# Fitting a minibinder to a GCN5-related N-acetyltransferase

A histidine sits near the end of a helix in this GCN5-related N-acetyltransferase from Eubacteriales, offering a ring that can both pack and form hydrogen bonds. Here, a 74-residue minibinder facing that site was mutated, each variant building on the best design so far. All structures and binding outcomes were computed from modelled interfaces, not measured.

Target sequence: MEYRKATAEDIDLISEIRRVQLIHEQAHEEIEIKKNLKTFFEKVFEENRMIQILAEEDGVTAATGAVLFYDYPPGFSNPSGKVAYIANMFTDPDYRRRGLAFEIMDMLVEEARKGGAEEVRLLASEPGRPVYEKYGFIKEEGWYILKERTAGSRAMRDR

Starting binder: MALTPRERATNELRILQAYIRIRREIARNGGRFDDRAQAIYDEAMALARQNPKLSGDIREVVRELRALRRRYLR

Predicted structure:
């Protein structure tokens, strides 16, 4: 198993991997997002604010994950305001239960430290939760999402 | 038995990876579509046959795979 950092030459590959990840997480193909994914990755490589690790075996991507860097308002718990956000975590079904996600997380957390982030966050999918909790992530409250989006196709909950 | 959305998506990723692997193999061996490239190609085409509803990007990859074979098999 060989590990490497993705470059702009990998954008088609990591865009397809993230599309596949989302389908695995939702089990549903709804909207073509490939162009938006490519545009996003082009931007983050140009801005040098993402590091994505690829675990490869014989030219096959067995697993991947990324860290994205954001600036939040500084606070007493995060004086720099710099946050590392873990995203794009995916393991090919044939490579699961080999500790690859854990090894990639180690690499991403080290990149977060080197990048000066005091805070490392992620939004856990159900399949990823056991890995993140075993690694040491804990659930944190405080985030809210606005629910009433008539154009967003959400039904009112009080039916 | 119809493929689930997850199975279709995984197959599409493997077709894209096959394209990348074949290009690397041709580059490694001086421009030949060798027996290893042929084995990877056959696996990718089998996956494509299982997936009657390939995404537009992956249908293009399948076309590129065929073009690679035609170009470098000669």
């Amino acid at each position: 198993m060989e590990y490497r950092k993705a470059t702009a030459e990998d954008i088609d590959l990591i865009s397809e991997i993230r599309r596949v990840q989302l389908i695995h997480e939702q089990a549903h193909e709804e909207i073509e997002i490939k162009k938006n994914l490519k545009t996003f990755f082009e931007k983050v490589f140009e801005e040098n604010r993402m590091i994505q690790i690829l675990a490869e075996e014989d030219g096959v991507t067995a697993a991947t994950g990324a860290v994205l860097f954001y600036d939040y308002p500084p606070g007493f718990s995060n004086p720099s305001g710099k946050v590392a956000y873990i995203a794009n975590m995916f393991t090919d079904p044939d490579y699961r239960r080999r500790g690859l996600a854990f090894e990639i997380m180690d690499m991403l957390v080290e990149e977060a430290r080197k990048g000066g982030a005091e805070e490392v966050r992620l939004l856990a999918s159900e399949p990823g939760r056991p890995v993140y909790e075993k690694y040491g992530f804990i659930k944190e409250e405080g985030w809210y999402i606005l629910k009433e989006r008539t154009a967003g196709s959400r039904a009112m909950r009080d039916r | 038995m119809a493929l689930t959305p997850r199975e279709r998506a995984t197959n599409e990723l493997r077709i894209l990876q096959a394209y990348i692997r074949i290009r690397r193999e041709i580059a490694r061996n001086g421009g030949r579509f060798d027996d290893r490239a042929q084995a990877i190609y056959d696996e990718a085409m089998a996956l494509a046959r299982q997936n009657p509803k390939l995404s537009g990007d992956i249908r293009e990859v399948v076309r590129e795979l065929r073009a690679l074979r035609r170009r470098y098999l000669r």

The binder's first helix made most of the starting contacts, with Arg6 and Thr10 meeting that histidine, target His24. All mutations below were made in the binder.

## Along the first helix

The first variant changed leucine 13 to glycine, leucine 16 to isoleucine and arginine 24 to glutamate. Predicted binding fell sharply. Binder Leu13 had rested against target Glu16, Ile17 and Val20, and glycine may have both removed that packing and loosened the helix. The variant could not be placed reliably, so its contacts were unknown.

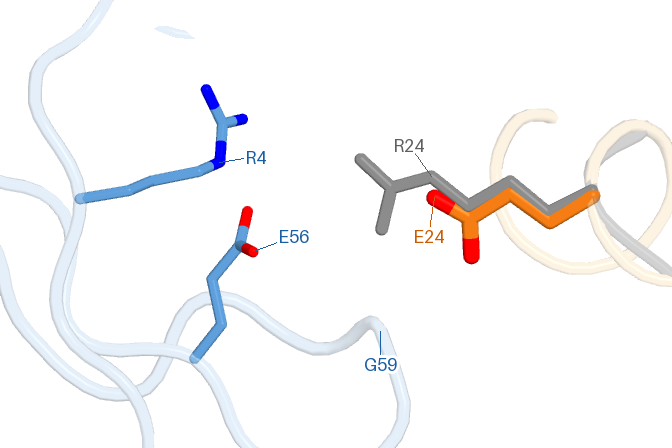
Arginine 24 to glutamate, overlaid on the earlier pose near target Arg4 and Glu56, with the old side chain gray, the new one orange and target residues blue. Throughout, dashed lines are the polar contacts of just the one model drawn; a bond that most other predictions lack is treated as absent in the text.

Changing proline 5 to glutamate, arginine 14 to glutamine and arginine 24 to glutamate reduced predicted binding. Glu5 lay against target Ile23, but the arginines' salt bridges disappeared, from Arg14 to target Asp92 and Asp94 and from Arg24 to target Glu56. Losing positive charge probably suited this acidic surface poorly.

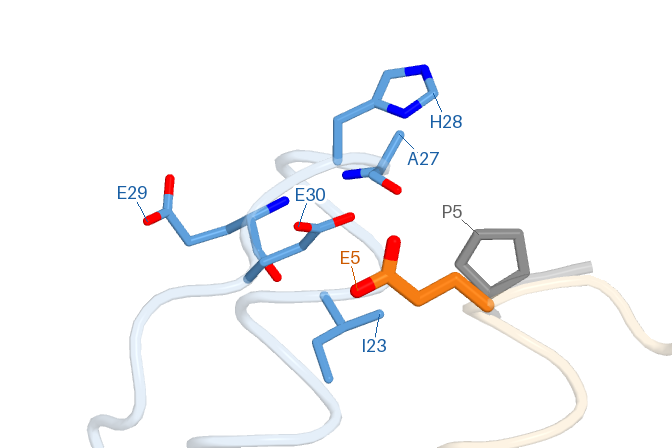
Proline 5 to glutamate, beside target Ile23, His28 and Glu29.

With proline 5 to leucine and tyrosine 19 to leucine, the design was more likely to bind, by the model. Where proline had only grazed the target, Leu5 settled against its Ile23 and His28. Position 19 made no lasting contact either way, so the added hydrophobic packing is a plausible but unisolated cause. Both mutations were kept.

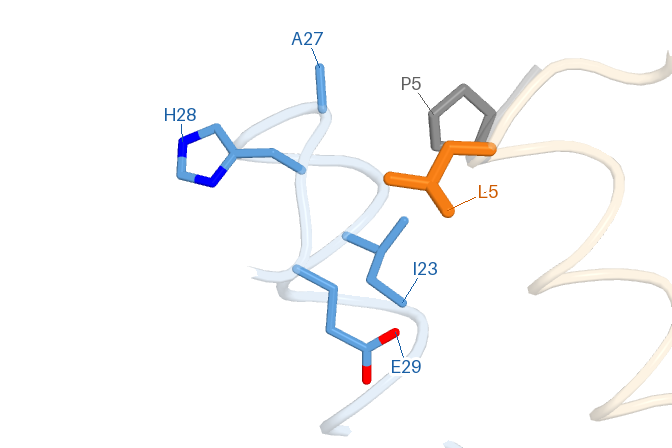
Proline 5 to leucine, beside target Ile23 and His28.

## The target's acidic patches

Arginine 14 to aspartate, isoleucine 20 to tyrosine and arginine 24 to glutamine greatly reduced predicted binding. Tyr20 still touched target Leu13 and added a hydrogen bond to the backbone of target Glu9. However, both arginines' salt bridges went, as did binder Arg6's backbone hydrogen bond to target His24. Asp14 may also have been repelled by the target's aspartates.

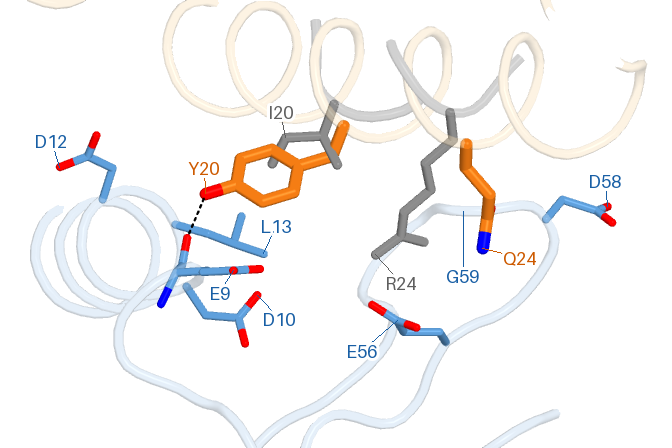
Isoleucine 20 to tyrosine and arginine 24 to glutamine, near target Glu9, Leu13 and Glu56.

Alanine 9 to tyrosine, paired with arginine 14 to tyrosine, made binding far less likely in the model. No dependable pose emerged. Ala9 had nestled against target Val20 and Ile23, where a large ring might not fit, and Tyr14 lacked the charge for salt bridges.

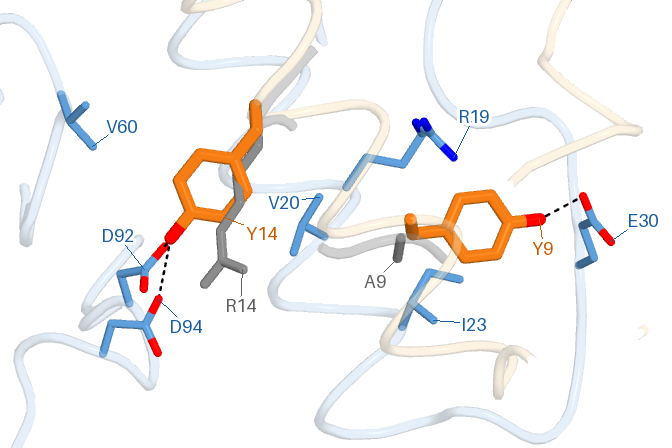
Alanine 9 to tyrosine and arginine 14 to tyrosine, with target Val20, Ile23, Asp92 and Asp94.

Next came isoleucine 20 to tryptophan and arginine 24 to glutamine, and predicted binding dropped steeply. Trp20 gave up the packing on target Leu13 and merely brushed target Gly59, while Gln24 lost the bridge to target Glu56. Either loss could have mattered.

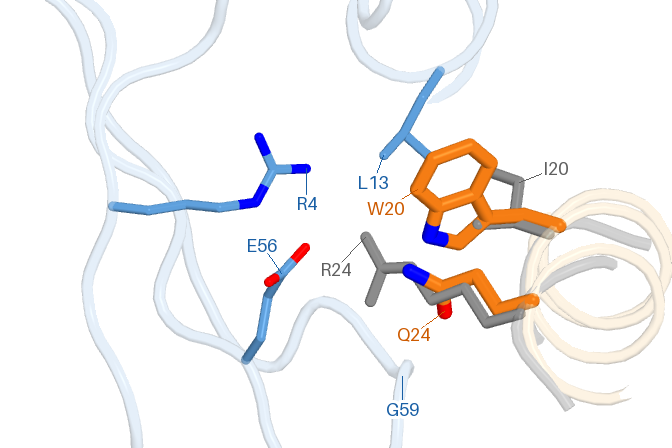
Isoleucine 20 to tryptophan and arginine 24 to glutamine, near target Leu13, Glu56 and Gly59.

Methionine 1 to glycine, arginine 14 to lysine and isoleucine 58 to alanine left predicted binding essentially unchanged. Lys14 held target Asp94 but not Asp92, and binder Asp57 lost its bridge to target Lys38. Retaining a positive charge at position 14 may have been enough here. The mutations were not carried forward.

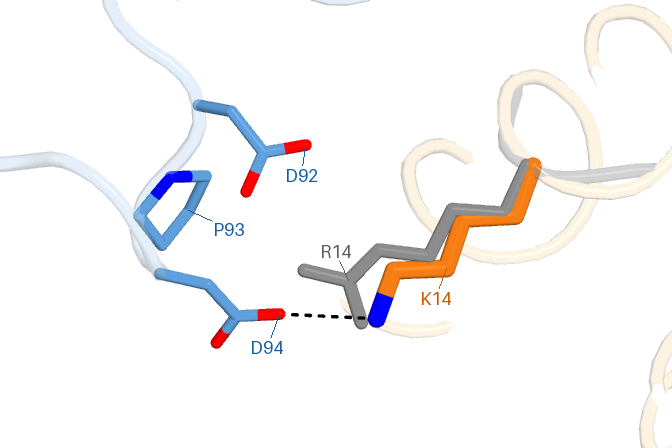
Arginine 14 to lysine, beside target Asp92, Pro93 and Asp94.

## Around the binder's third helix

Predicted binding improved with proline 52 to glycine, serine 55 to threonine and valine 61 to threonine. Thr55 made glancing contact with target Arg19, and the other two positions had no steady partner, so the contacts did not explain the gain. All three joined the best design so far.

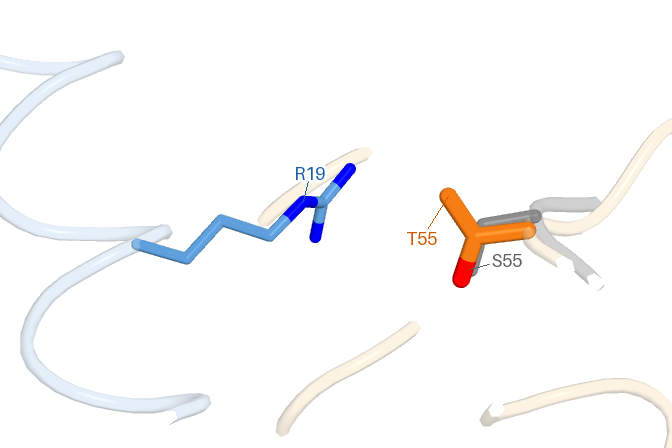
Serine 55 to threonine, near target Arg19.

## The target's Val60 strand and neighboring helix

A variant combining leucine 5 to glycine, glutamine 17 to glutamate, isoleucine 20 to threonine and arginine 24 to glutamine was much less likely to bind, by the model. Glu17 gained packing on target Val60 and hydrogen bonds to target Thr61. These apparently could not offset the packing lost at binder positions 5 and 20 and the broken bridges to target Glu56 and Asp94.

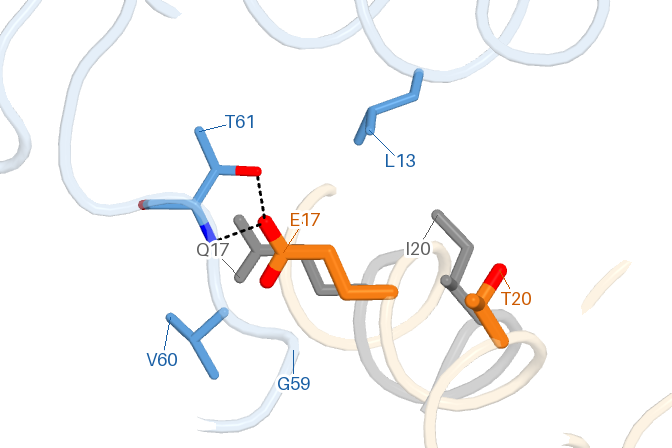
Glutamine 17 to glutamate and isoleucine 20 to threonine, with target Leu13, Val60 and Thr61.

Threonine 10 to valine, leucine 13 to methionine, leucine 16 to valine and arginine 21 to valine lowered predicted binding. Val10 touched target Pro93 but had no hydroxyl to bond with target His24. Met13 shifted toward target Phe90 and Asp92, and Val21 retained only target Val60. The missing histidine bond was one of several possible causes.

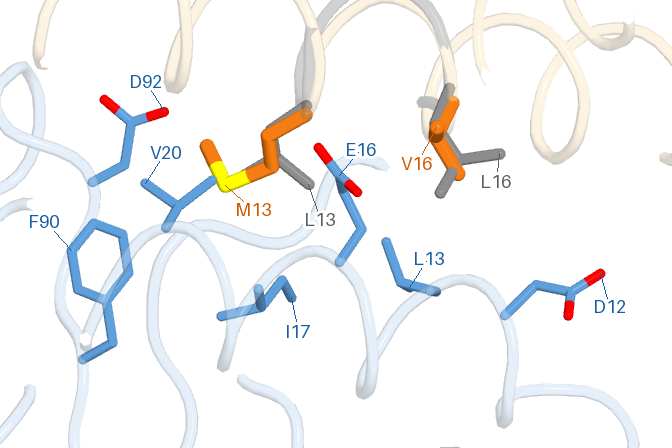
Leucine 13 to methionine and leucine 16 to valine, among target Glu16, Ile17 and Phe90.

After arginine 6 to glycine, glutamine 17 to alanine and arginine 24 to asparagine, predicted binding was greatly reduced. Gly6 had a backbone hydrogen bond to target His24, but no side chain to cover that residue and neighboring Ala27. Asn24 also lost the bridge to target Glu56, so both ends of the helix may have loosened their hold.

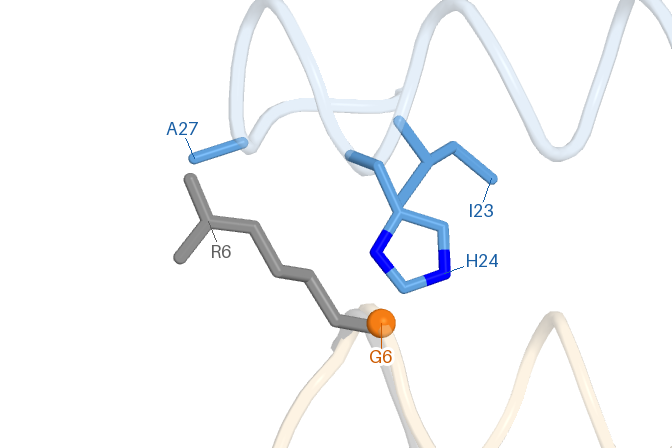
Arginine 6 to glycine, beside target Ile23, His24 and Ala27.

Arginine 21 to isoleucine, glycine 56 to proline, isoleucine 58 to alanine and leucine 73 to glycine improved predicted binding. Ile21 preserved the packing on target Gly59 and Val60, a patch that plausibly suits a compact hydrophobic group. Binder Arg36 took over the hydrogen bond to the backbone of target Asp58, and binder Gln17 gained one to that of target Thr61. The other mutated positions made no steady contact, though they may have acted through the fold. All four mutations were kept.

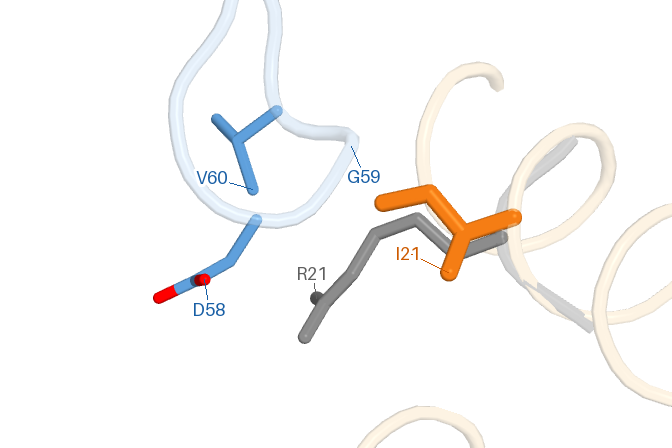
Arginine 21 to isoleucine, against target Asp58, Gly59 and Val60.

## Around target His24 and Asp58

Leucine 5 to isoleucine, arginine 6 to histidine, threonine 10 to serine and leucine 16 to valine made the design far less likely to bind, by the model. Ile5 still met target Ile23 and His28, His6 and Ser10 both bonded to target His24, and Val16 stayed on target Glu16. Position 6 lost target Ala27, but the contacts hardly explained so large a drop.

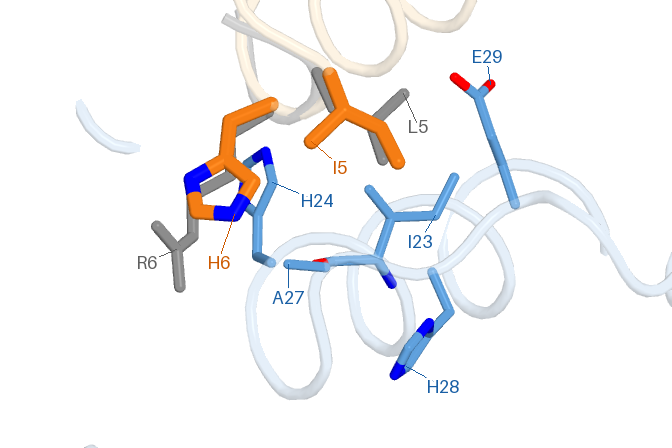
Arginine 6 to histidine and leucine 5 to isoleucine, near target Ile23, His24 and His28.

Predicted binding declined with threonine 10 to asparagine, arginine 14 to lysine, isoleucine 21 to arginine and arginine 36 to glutamate. Asn10 and Arg21 maintained their positions' contacts, while Lys14 lost target Asp92 and Glu36 lost the backbone of target Asp58. Since lysine had been tolerated earlier, the charge reversal at position 36 is a reasonable suspect.

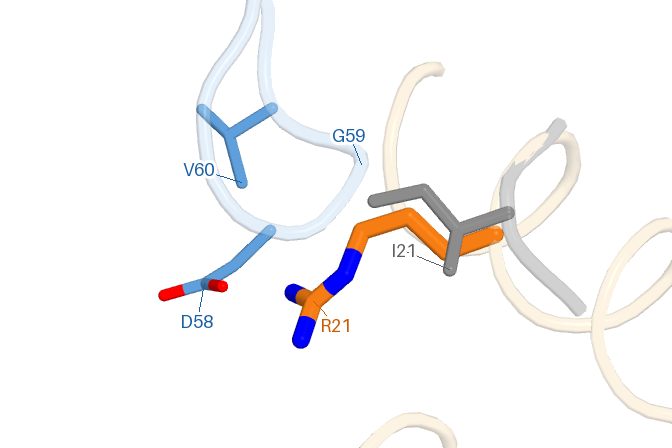
Isoleucine 21 to arginine, beside target Asp58, Gly59 and Val60.

## The charged rim and the central groove

Arginine 14 to alanine together with aspartate 57 to tryptophan reduced predicted binding. Trp57 traded a salt bridge with target Lys34 for packing on target Arg19, Glu32 and Lys34, plus a hydrogen bond to target Glu16. Ala14 reached neither target aspartate, suggesting that the added surface did not repay the lost charge pairs.

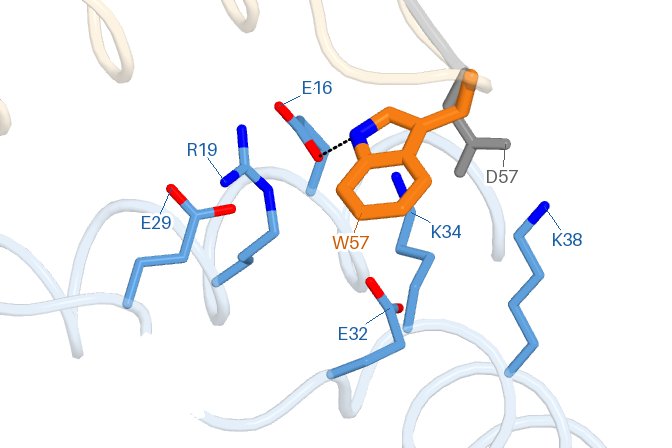
Aspartate 57 to tryptophan, among target Glu16, Arg19, Glu32 and Lys34.

With isoleucine 20 to lysine and isoleucine 21 to valine, the model judged binding less likely. Lys20 still leaned on target Leu13, but brought a charge to a hydrophobic contact. The shorter Val21 touched target Gly59 without reaching Val60, which may also have contributed.

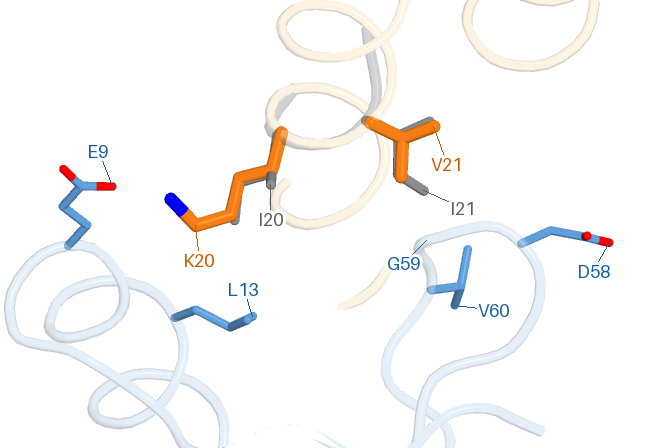
Isoleucine 20 to lysine and isoleucine 21 to valine, near target Leu13, Gly59 and Val60.

Leucine 13 to arginine and arginine 14 to asparagine cut predicted binding sharply. Arg13 extended its position's packing from target Glu16 and Ile17 to Val20 and Phe90, probably at the cost of burying a charge among nonpolar groups. Asn14 lost the bridges to target Asp92 and Asp94.

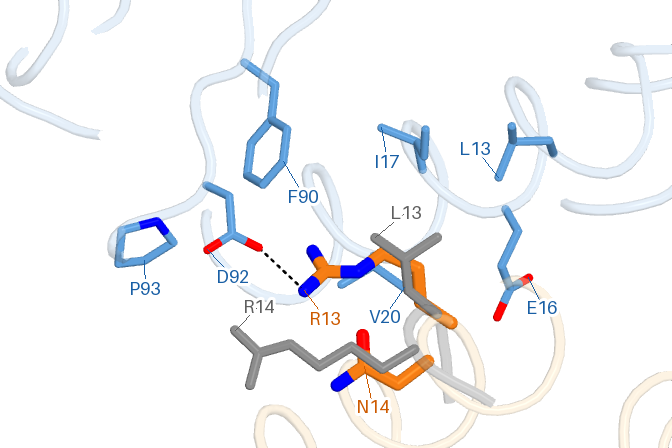
Leucine 13 to arginine and arginine 14 to asparagine, with target Ile17, Val20, Phe90 and Asp92.

## The whole interface

The best design overall combined Leu5 and Leu19; Gly52, Thr55 and Thr61; and Ile21, Pro56, Ala58 and Gly73. Its interface was confidently modelled, and its predicted binding was far better than that of the starting binder.

Final binder: MALTLRERATNELRILQALIIIRREIARNGGRFDDRAQAIYDEAMALARQNGKLTPDARETVRELRALRRRYGR

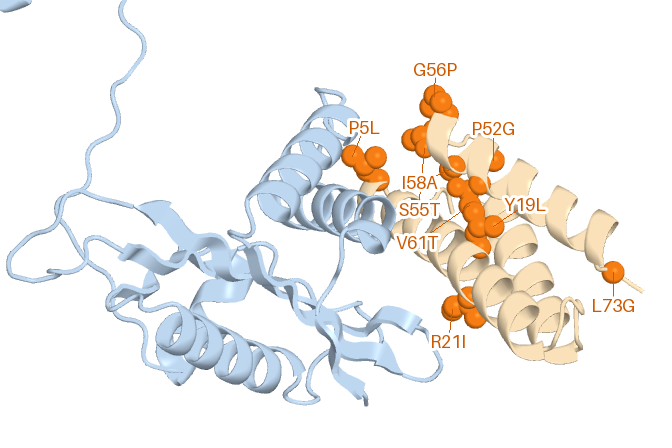
The final complex, with the target pale blue, the binder pale orange and side chains that differ from the start as orange spheres.

Because mutations came in groups, the lessons for single positions are inferences. The predictions favored a first helix with a closely fitted hydrophobic face: Leu5 on target Ile23 and His28, a small Ala9 by target Val20, Leu13 and Leu16 along the target helix, Ile20 on target Leu13, and Ile21 on target Gly59 and Val60.

Around that face, they favored a long Arg6 and a hydrogen-bonding Thr10 at target His24, and a positive residue at position 14 facing target Asp92 and Asp94. Binder Gln17 and Arg36 supplied hydrogen bonds to the target's backbone, and Asp57 paired with target Lys34. Every variant that replaced binder Arg24 fared worse, although its bridge to target Glu56 was absent from the final model.

The predictions disfavored variants that removed the positive charge at position 14, put bulky rings at 9 or 20, placed charges at 13 or 20, or cut the first helix's contacting side chains down to glycine.